# Side-chain swaps in a minibinder for a PadR family regulator

The target was a PadR family transcriptional regulator.

Target sequence: MLEQREKIATNIRKGVLEYCVLGSLANDDKYGLELAEELTKRHLTAGEGSLYPLLARMKTAGLVETRWEEGGAGRKRKYYSITERGRLMLKEFRSVWAEITTQVDELLGGQHGQGH

Starting binder sequence: SEIADRFRKFILENIPIFRSDPEGLQLLIDIAEGAALYAEDKAEKEGMNREEALALLRKLGEDMRDALYKPMGMSDEEIEAFNEFFIEVYFLFQ

Computed backbone of the complex, before any changes:
């Protein structure tokens, strides 16, 4: 039962994780630990080690950029920020996601307006 | 950065597929540097002892095996060597 639930969740997360990263960075620039913590808190990542390959590919695609800043106690941290290209991609995702979720909800038997 | 320079040297010496793939080489270096920095931040925030930090590093390597190393064409032997080197670099900079 729990294994089946996690398998379903993992498949869905794979399709949306890139855009969840963009959404998180659209709110604020973050360094790796902050980003991983937010995604984990929201149950949006399957493994923290898979985040860094994704971040690197997103940087190569021009969706995010990086900079170095000193953190507390003089520690250097690599911050990620969303680019203009990333913001455009996130906007498109929001539109597509709204359409898909509406159609999935209708197919699965509709909403009764419960618990807003 | 010094972390990135160490990874570059190791990769070019030990993983031949990257000697003719400068874009793949730079991608692997960027990912390894980010993962090492993440591990450092997490270990410090959570007050990890050496055993806990080692477990974190091994889990990161496991996560990256299918997400990165295998798709890039690394052999099991190269992956094991790279994961051990990753752990070595991490503790060098503690």
């Amino acid at each position: 039962m729990l294994e089946q639930r996690e398998k379903i969740a993992t498949n869905i997360r794979k399709g949306v994780l890139e855009y969840c990263v963009l959404g998180s960075l659209a709110n604020d620039d973050k360094y790796g630990l902050e980003l991983a913590e937010e995604l984990t808190k929201r149950h949006l990542t399957a493994g923290e080690g898979s985040l860094y390959p994704l971040l690197a590919r997103m940087k190569t695609a021009g969706l995010v950029e990086t900079r170095w800043e000193e953190g507390g106690a003089g520690r250097k941290r690599k911050y990620y920020s969303i680019t203009e290209r990333g913001r455009l991609m996130l906007k498109e995702f929001r539109s597509v996601w709204a359409e898909i979720t509406t159609q999935v909800d209708e197919l699965l038997g509709g909403q009764h307006g419960q618990g807003h | 950065s010094e972390i990135a320079d160490r990874f570059r040297k190791f990769i070019l010496e030990n993983i031949p597929i990257f000697r003719s793939d400068p874009e793949g080489l730079q991608l692997l270096i960027d990912i390894a540097e980010g993962a090492a920095l993440y591990a450092e931040d997490k270990a410090e925030k959570e007050g990890m002892n050496r055993e806990e930090a080692l477990a974190l590093l091994r889990k990161l390597g496991e996560d990256m095996r299918d997400a990165l190393y295998k798709p890039m064409g690394m052999s099991d032997e190269e992956i094991e060597a790279f994961n051990e080197f990753f752990i070595e670099v991490y503790f060098l900079f503690q």

All structures here were computed rather than measured, so read every effect on binding as a prediction.

## 1. Positions 27, 31, 41 and 68

The first mutant of the binder had phenylalanine in place of Leu27, arginine in place of Ile31, glutamate in place of Asp41 and valine in place of Leu68. It lost a great deal of predicted affinity against its parent, the starting design.

In the parent, Leu27, Ile31 and Leu68 together covered the target's Tyr52, Pro53 and Ala56, while Asp41 formed salt bridges with target Arg75 and Arg77. The mutant could not be placed reliably on the target. Arginine may have suited that largely nonpolar patch poorly, but no swap could be blamed alone.

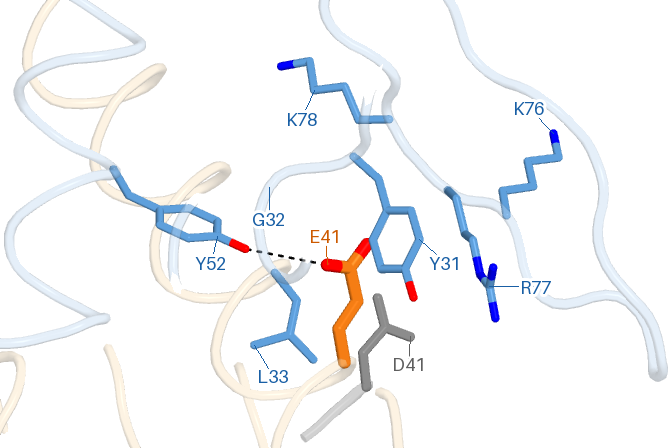
Glutamate (orange) in place of binder Asp41 (gray), with target residues in blue, including Leu33, Arg77 and Lys78. Only one of the repeated predictions is pictured each time, with dashes for its possible hydrogen bonds; the text goes by what most predictions agree on, which may be fewer bonds.

## 2. Position 60

With serine in place of Leu60, the binder's predicted hold stayed about the same. Leucine, on the third helix, had only grazed the target's Glu48 and Gly49, whereas serine's hydroxyl hydrogen-bonded to target Tyr52. Elsewhere, contacts came and went, and binder Asp63 lost its hydrogen bond to the backbone of target Gly49. Gains and losses may have cancelled, and the parent was kept.

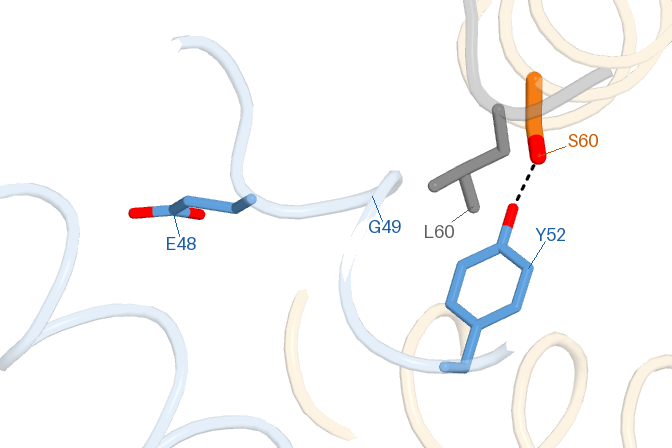
Serine in place of binder Leu60, with target Glu48, Gly49 and Tyr52.

## 3. Position 38

Next came glutamine in place of Tyr38, and predicted binding was far weaker than the parent's. From the binder's second helix, the tyrosine had nestled against the target's Leu33, Ala36, Glu48 and Tyr52. Glutamine gave no trustworthy complex and was dropped. A flexible amide probably could not replace the broad, flat packing surface of a ring.

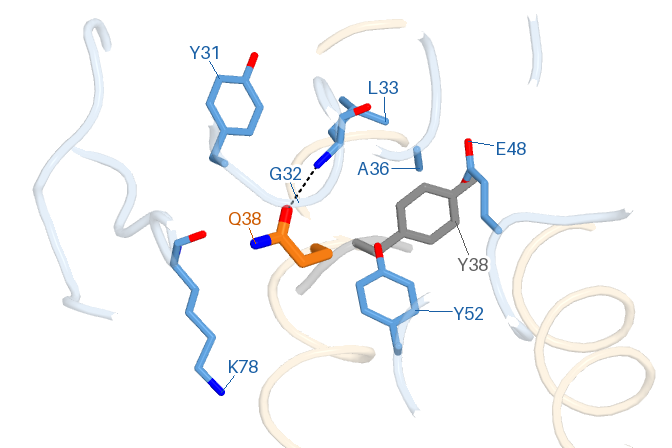
Glutamine in place of binder Tyr38, with target residues including Leu33, Ala36, Glu48 and Tyr52.

## 4. Position 42

With arginine in place of Lys42, the modelled grip was about as tight as before. Arginine kept lysine's contact with target Leu33 and added a salt bridge to target Glu48, while binder Lys45 slipped off that leucine. Charge pairs near a surface compete with water, which might explain the lack of benefit. The swap was not kept.

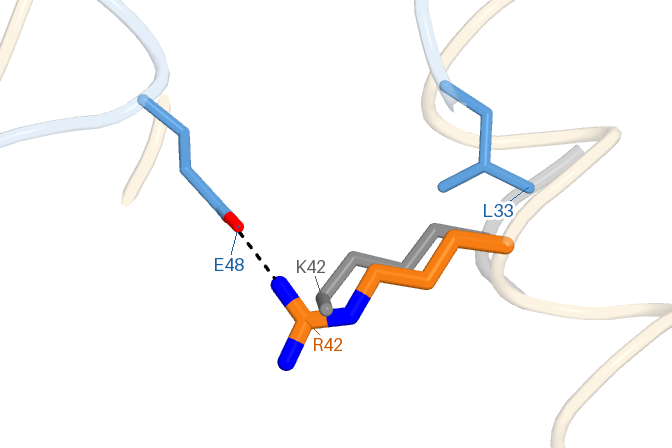
Arginine in place of binder Lys42, with target Leu33 and Glu48.

## 5. Positions 27, 44, 63 and 67

A mutant with aspartate in place of both Leu27 and Glu44, and glycine in place of both Asp63 and Ala67, lost much of its predicted affinity.

In the parent, Leu27 touched target Ala56, Glu44 paired with target Arg75, Asp63 hydrogen-bonded to the backbone of target Gly49, and Ala67 rested on target Ser50. No dependable binding mode emerged for the mutant. Lost contacts or glycine's added flexibility could have been responsible, and all the swaps were discarded.

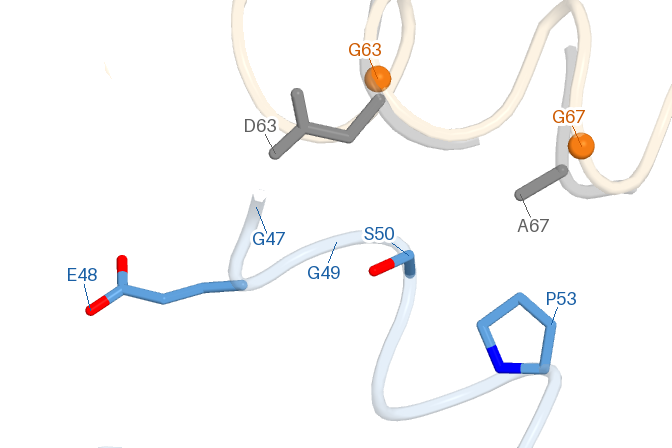
Glycines in place of binder Asp63 and Ala67, laid onto the parent's pose, with target Gly47, Glu48, Gly49, Ser50 and Pro53.

## 6. Positions 27, 38, 41 and 63

Given serine in place of Leu27, tryptophan in place of Tyr38, tyrosine in place of Asp41 and asparagine in place of Asp63, the binder's hold was predicted to loosen sharply.

The swaps put a polar group where leucine had met target Ala56, enlarged the side chains facing target Leu33, and removed the charge beside target Gly49. The resulting complex was too uncertain to show which mattered, and the parent stayed.

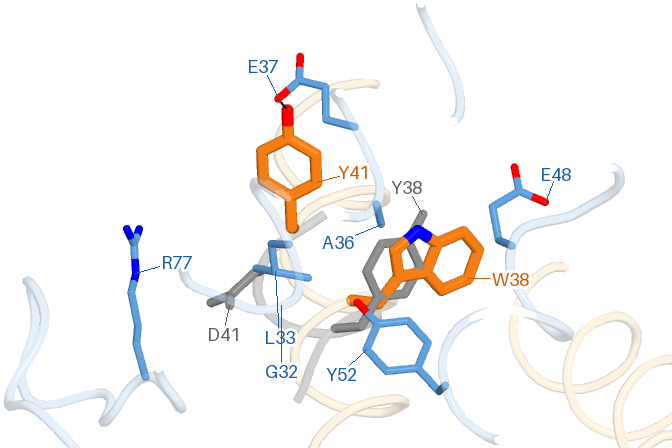
Tryptophan in place of binder Tyr38 and tyrosine in place of binder Asp41, with target residues including Leu33, Glu48, Tyr52 and Arg77.

## 7. Position 60

For arginine in place of Leu60, computed binding was far weaker than the parent's, and the swap was rejected. The leucine had hardly engaged target Glu48 and Gly49, yet the mutant had no convincing placement. Since serine was tolerated here, the likely trouble was fitting a long, charged side chain into the space.

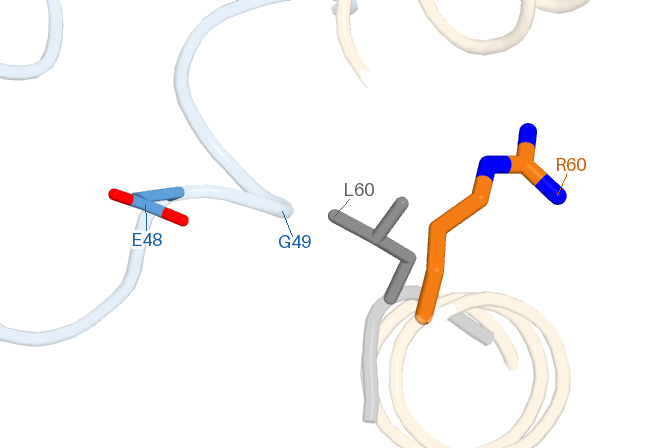
Arginine in place of binder Leu60, with target Glu48 and Gly49.

## 8. Position 24

Alanine in place of Gly24 left the predicted grip essentially unchanged. Neither residue made a consistent contact with the target from this spot on the second helix. Alanine generally favors helices more than glycine does, but no advantage showed, and glycine stayed.

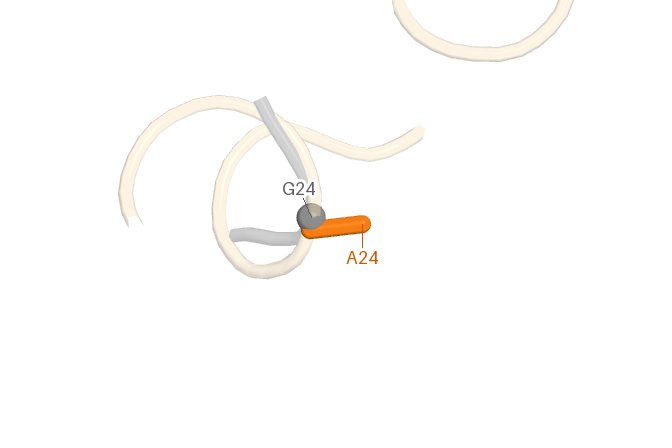
Alanine in place of binder Gly24, with no target residue near enough to draw.

## 9. Position 41

The mutant with leucine in place of Asp41 lost predicted affinity. Aspartate had touched target Leu33 and paired with Arg75 and Arg77 in a positively charged target loop. Leucine instead leaned on target Tyr31 and Arg75, and binder Lys45 also lost touch with target Leu33. This particular packing apparently did not repay the lost interactions, so aspartate remained.

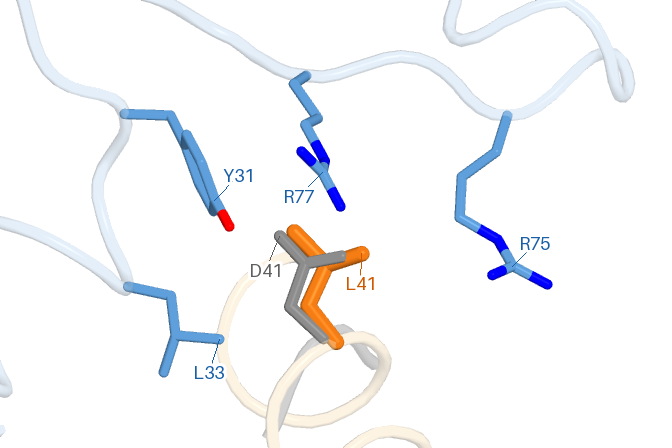
Leucine in place of binder Asp41, with target Tyr31, Leu33, Arg75 and Arg77.

## 10. Position 31

With leucine in place of Ile31, the modelled hold loosened. Leucine still met target Tyr52 and Pro53 but no longer reached Ala56. Despite some new packing elsewhere, binder Asp41 lost its salt bridge to target Arg75, and the third helix lost contacts with target Gly47 and Gly49. The isomers differ in branching, so shape may have nudged the binder out of position. Isoleucine stayed.

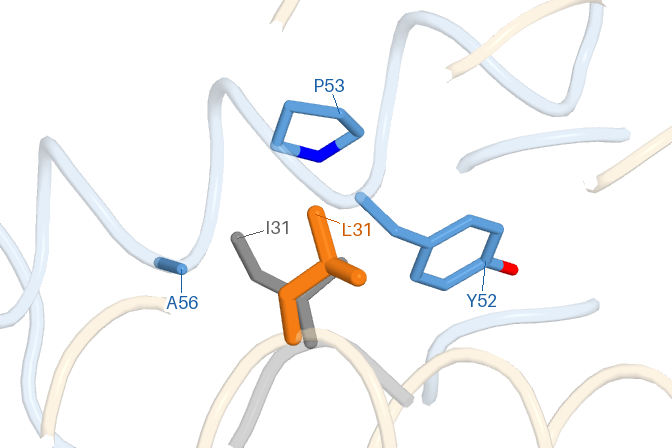
Leucine in place of binder Ile31, with target Tyr52, Pro53 and Ala56.

## 11. Position 38

Here the swap was histidine in place of Tyr38, and predicted binding was stronger than the parent's. The smaller ring gave up target Ala36 but still lay against Leu33, Glu48 and Tyr52, now hydrogen-bonding to the glutamate and tyrosine. Binder Lys42 also gained a salt bridge to target Glu48.

Histidine seemed to suit this partly polar site by combining a flat face with well-placed nitrogens. This mutant became the parent.

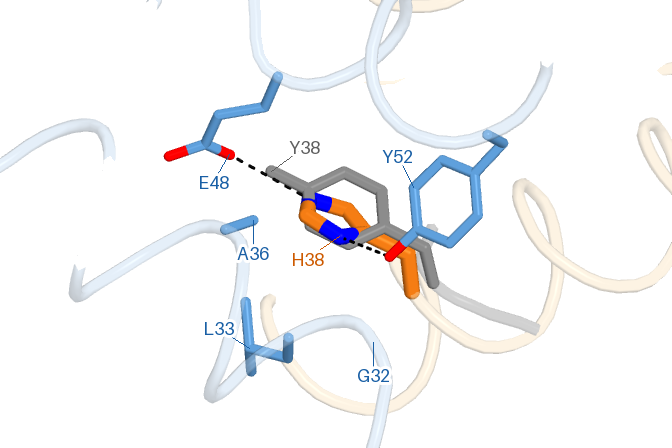
Histidine in place of binder Tyr38, with target residues including Leu33, Ala36, Glu48 and Tyr52.

## 12. Position 63

With histidine in place of Asp63, the predicted grip was far looser than before. Aspartate had sat against target Gly47 and Gly49 and hydrogen-bonded to the backbone of Glu48 and Gly49, at the start of a target helix. Exposed backbone NH groups at such sites welcome a small, negative side chain. Histidine probably could not fill that role, though its complex was too uncertain to inspect. It was dropped.

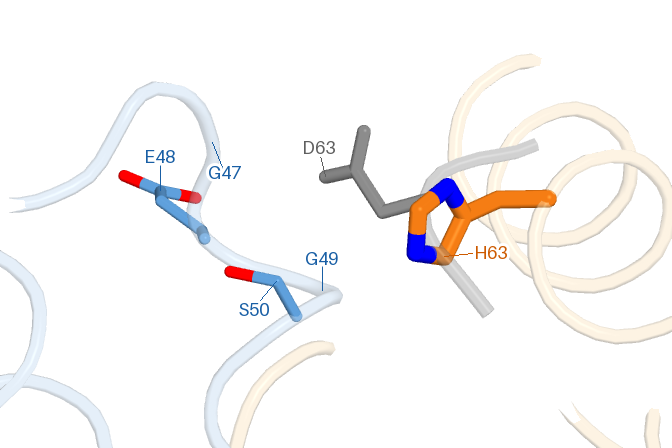
Histidine in place of binder Asp63, with target Gly47, Glu48, Gly49 and Ser50.

## 13. Position 38

The mutant carrying lysine in place of His38 suffered a large loss of predicted affinity. A positive charge might seem a natural partner for target Glu48, but no reliable complex formed in the model. As with glutamine, the result suggested that the site between target Leu33 and Tyr52 preferred a ring. Histidine was retained.

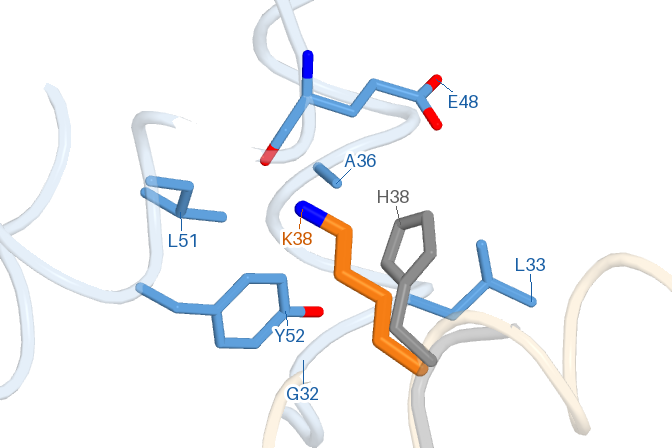
Lysine in place of binder His38, laid onto the parent's pose, with target residues including Leu33, Glu48 and Tyr52.

## 14. Position 40

Once leucine stood in place of Glu40, the binder's predicted hold tightened. Glutamate, on the second helix, had formed a salt bridge with target Arg75, which leucine only brushed. Binder Ala67 also lost contact with target Ser50. The contacts did not explain the gain, but the mutant became the new parent.

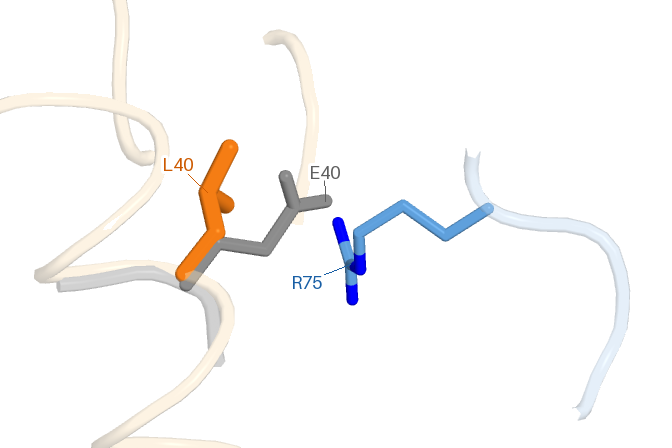
Leucine in place of binder Glu40, with target Arg75.

## 15. Position 41

For methionine in place of Asp41, computed binding was on par with the parent's. The salt bridges to target Arg75 and Arg77 disappeared, but methionine lay against the target's Tyr31, Leu33 and Arg77. Its unbranched chain may have compensated better than leucine had, although the parents differed. The swap was not carried forward.

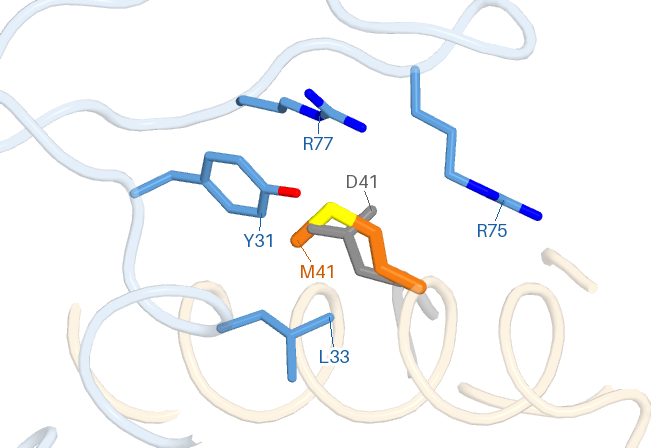
Methionine in place of binder Asp41, with target Tyr31, Leu33, Arg75 and Arg77.

## 16. Position 93

With leucine in place of Phe93, the modelled grip was much as before. Phenylalanine, on the fourth helix, had only skimmed target Arg75, and leucine made no lasting contact. This side chain seemed peripheral, and the parent was kept.

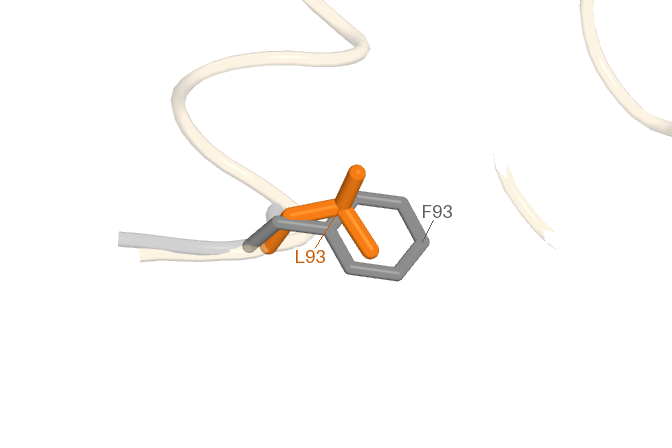
Leucine in place of binder Phe93, with no target residue close enough to show.

## 17. Position 31

The mutant with valine in place of Ile31 gained predicted affinity and became the parent. Valine touched target Tyr52 and Pro53 and let go of Ala56, just as leucine had, so those contacts could not explain the opposite outcomes. Valine is smaller and keeps isoleucine's branch near the backbone, which perhaps let the helices settle together more comfortably.

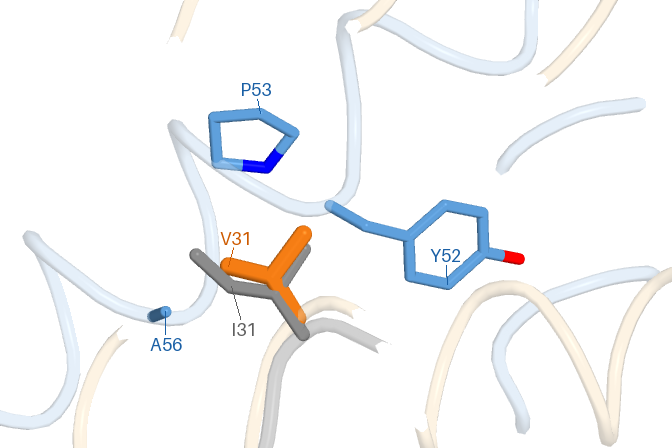
Valine in place of binder Ile31, with target Tyr52, Pro53 and Ala56.

## 18. Position 67

With serine in place of Ala67, the predicted hold stayed roughly level. This loop residue traded packing against target Pro53 for a glancing contact with target Arg57, while binder Lys42 gained packing on target Glu48. The hydroxyl found no evident hydrogen-bond partner on the target, and the parent stood.

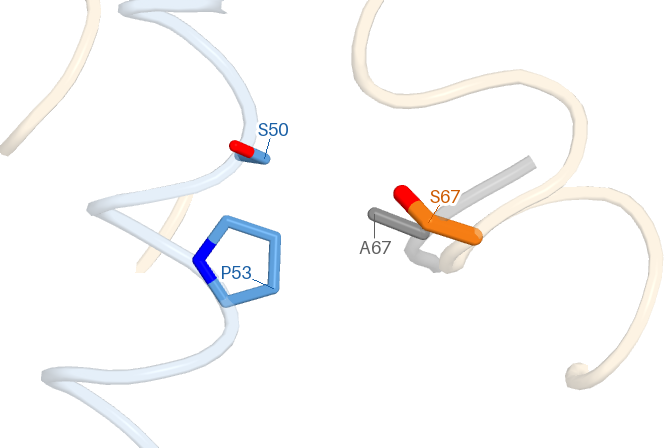
Serine in place of binder Ala67, with target Ser50 and Pro53.

## 19. Positions 26, 31, 41 and 67

This mutant combined glutamate in place of Gln26, alanine in place of Val31, tyrosine in place of Asp41 and serine in place of Ala67. Its predicted binding was stronger than the parent's, and all the swaps were kept.

Binder Tyr41 gave up aspartate's salt bridge but spread across the target's Tyr31, Leu33, Arg75 and Arg77 and hydrogen-bonded to the backbone of target Lys76 and Lys78. Binder Ala31 kept only target Pro53, Ser67 met target Ser50, and Glu26, like the glutamine before it, had no steady partner. Elsewhere, binder Asp30 gained a salt bridge to target Lys78, while binder His38 and Lys42 lost their polar links to target Glu48.

Tyrosine's ring and hydroxyl looked well matched to the target loop, but it was never tested alone and had also appeared in the poorly rated sixth mutant. The credit belonged to the combination.

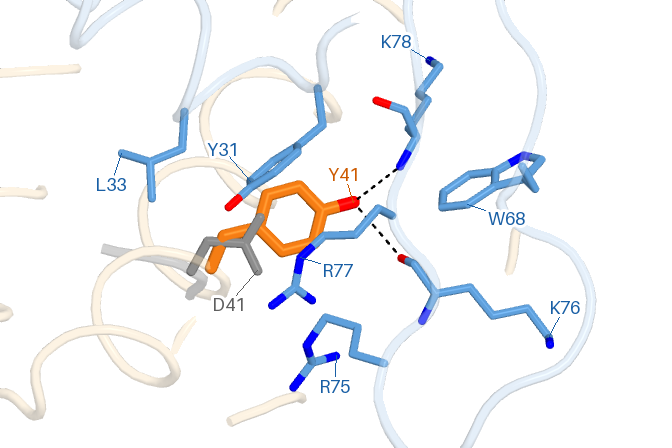
Tyrosine in place of binder Asp41, with target residues including Tyr31, Leu33, Arg75, Lys76, Arg77 and Lys78.

## What this target wants from a binder

The best design was mutant 19, predicted to bind far better than the start. Its accumulated changes were Glu26, Ala31, His38, Leu40, Tyr41 and Ser67.

Final binder sequence: SEIADRFRKFILENIPIFRSDPEGLELLIDAAEGAALHALYKAEKEGMNREEALALLRKLGEDMRDSLYKPMGMSDEEIEAFNEFFIEVYFLFQ

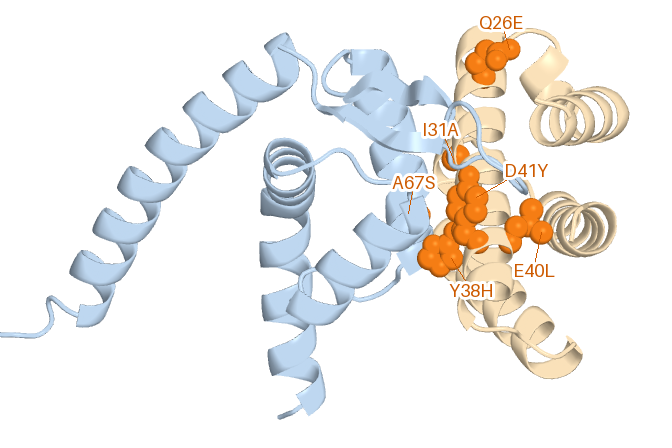
The whole final complex, with the target pale blue, the binder pale orange and side chains that differ from the start as orange spheres.

The predictions favored an interface carried mainly by the binder's second helix. Position 38 did best with histidine, a compact, hydrogen-bonding ring against target Leu33, Glu48 and Tyr52. Position 31 favored a small nonpolar side chain by target Pro53: valine alone, or alanine in combination. Position 41, facing the target's arginine-bearing loop, accepted aspartate, methionine or, in the final combination, tyrosine. Leucine beat glutamate at 40 for unclear reasons. On the third helix, the models favored keeping Asp63 against the target backbone. Around these, binder Asp30 and Glu33 paired with target Lys78, Glu44 with target Arg75, and Lys45 with target Glu37.

The predictions argued against glutamine or lysine at binder position 38, leucine at 31 or 41, arginine at 60 and histidine at 63. Overall, they appeared to reward a side chain's fit more than an extra salt bridge.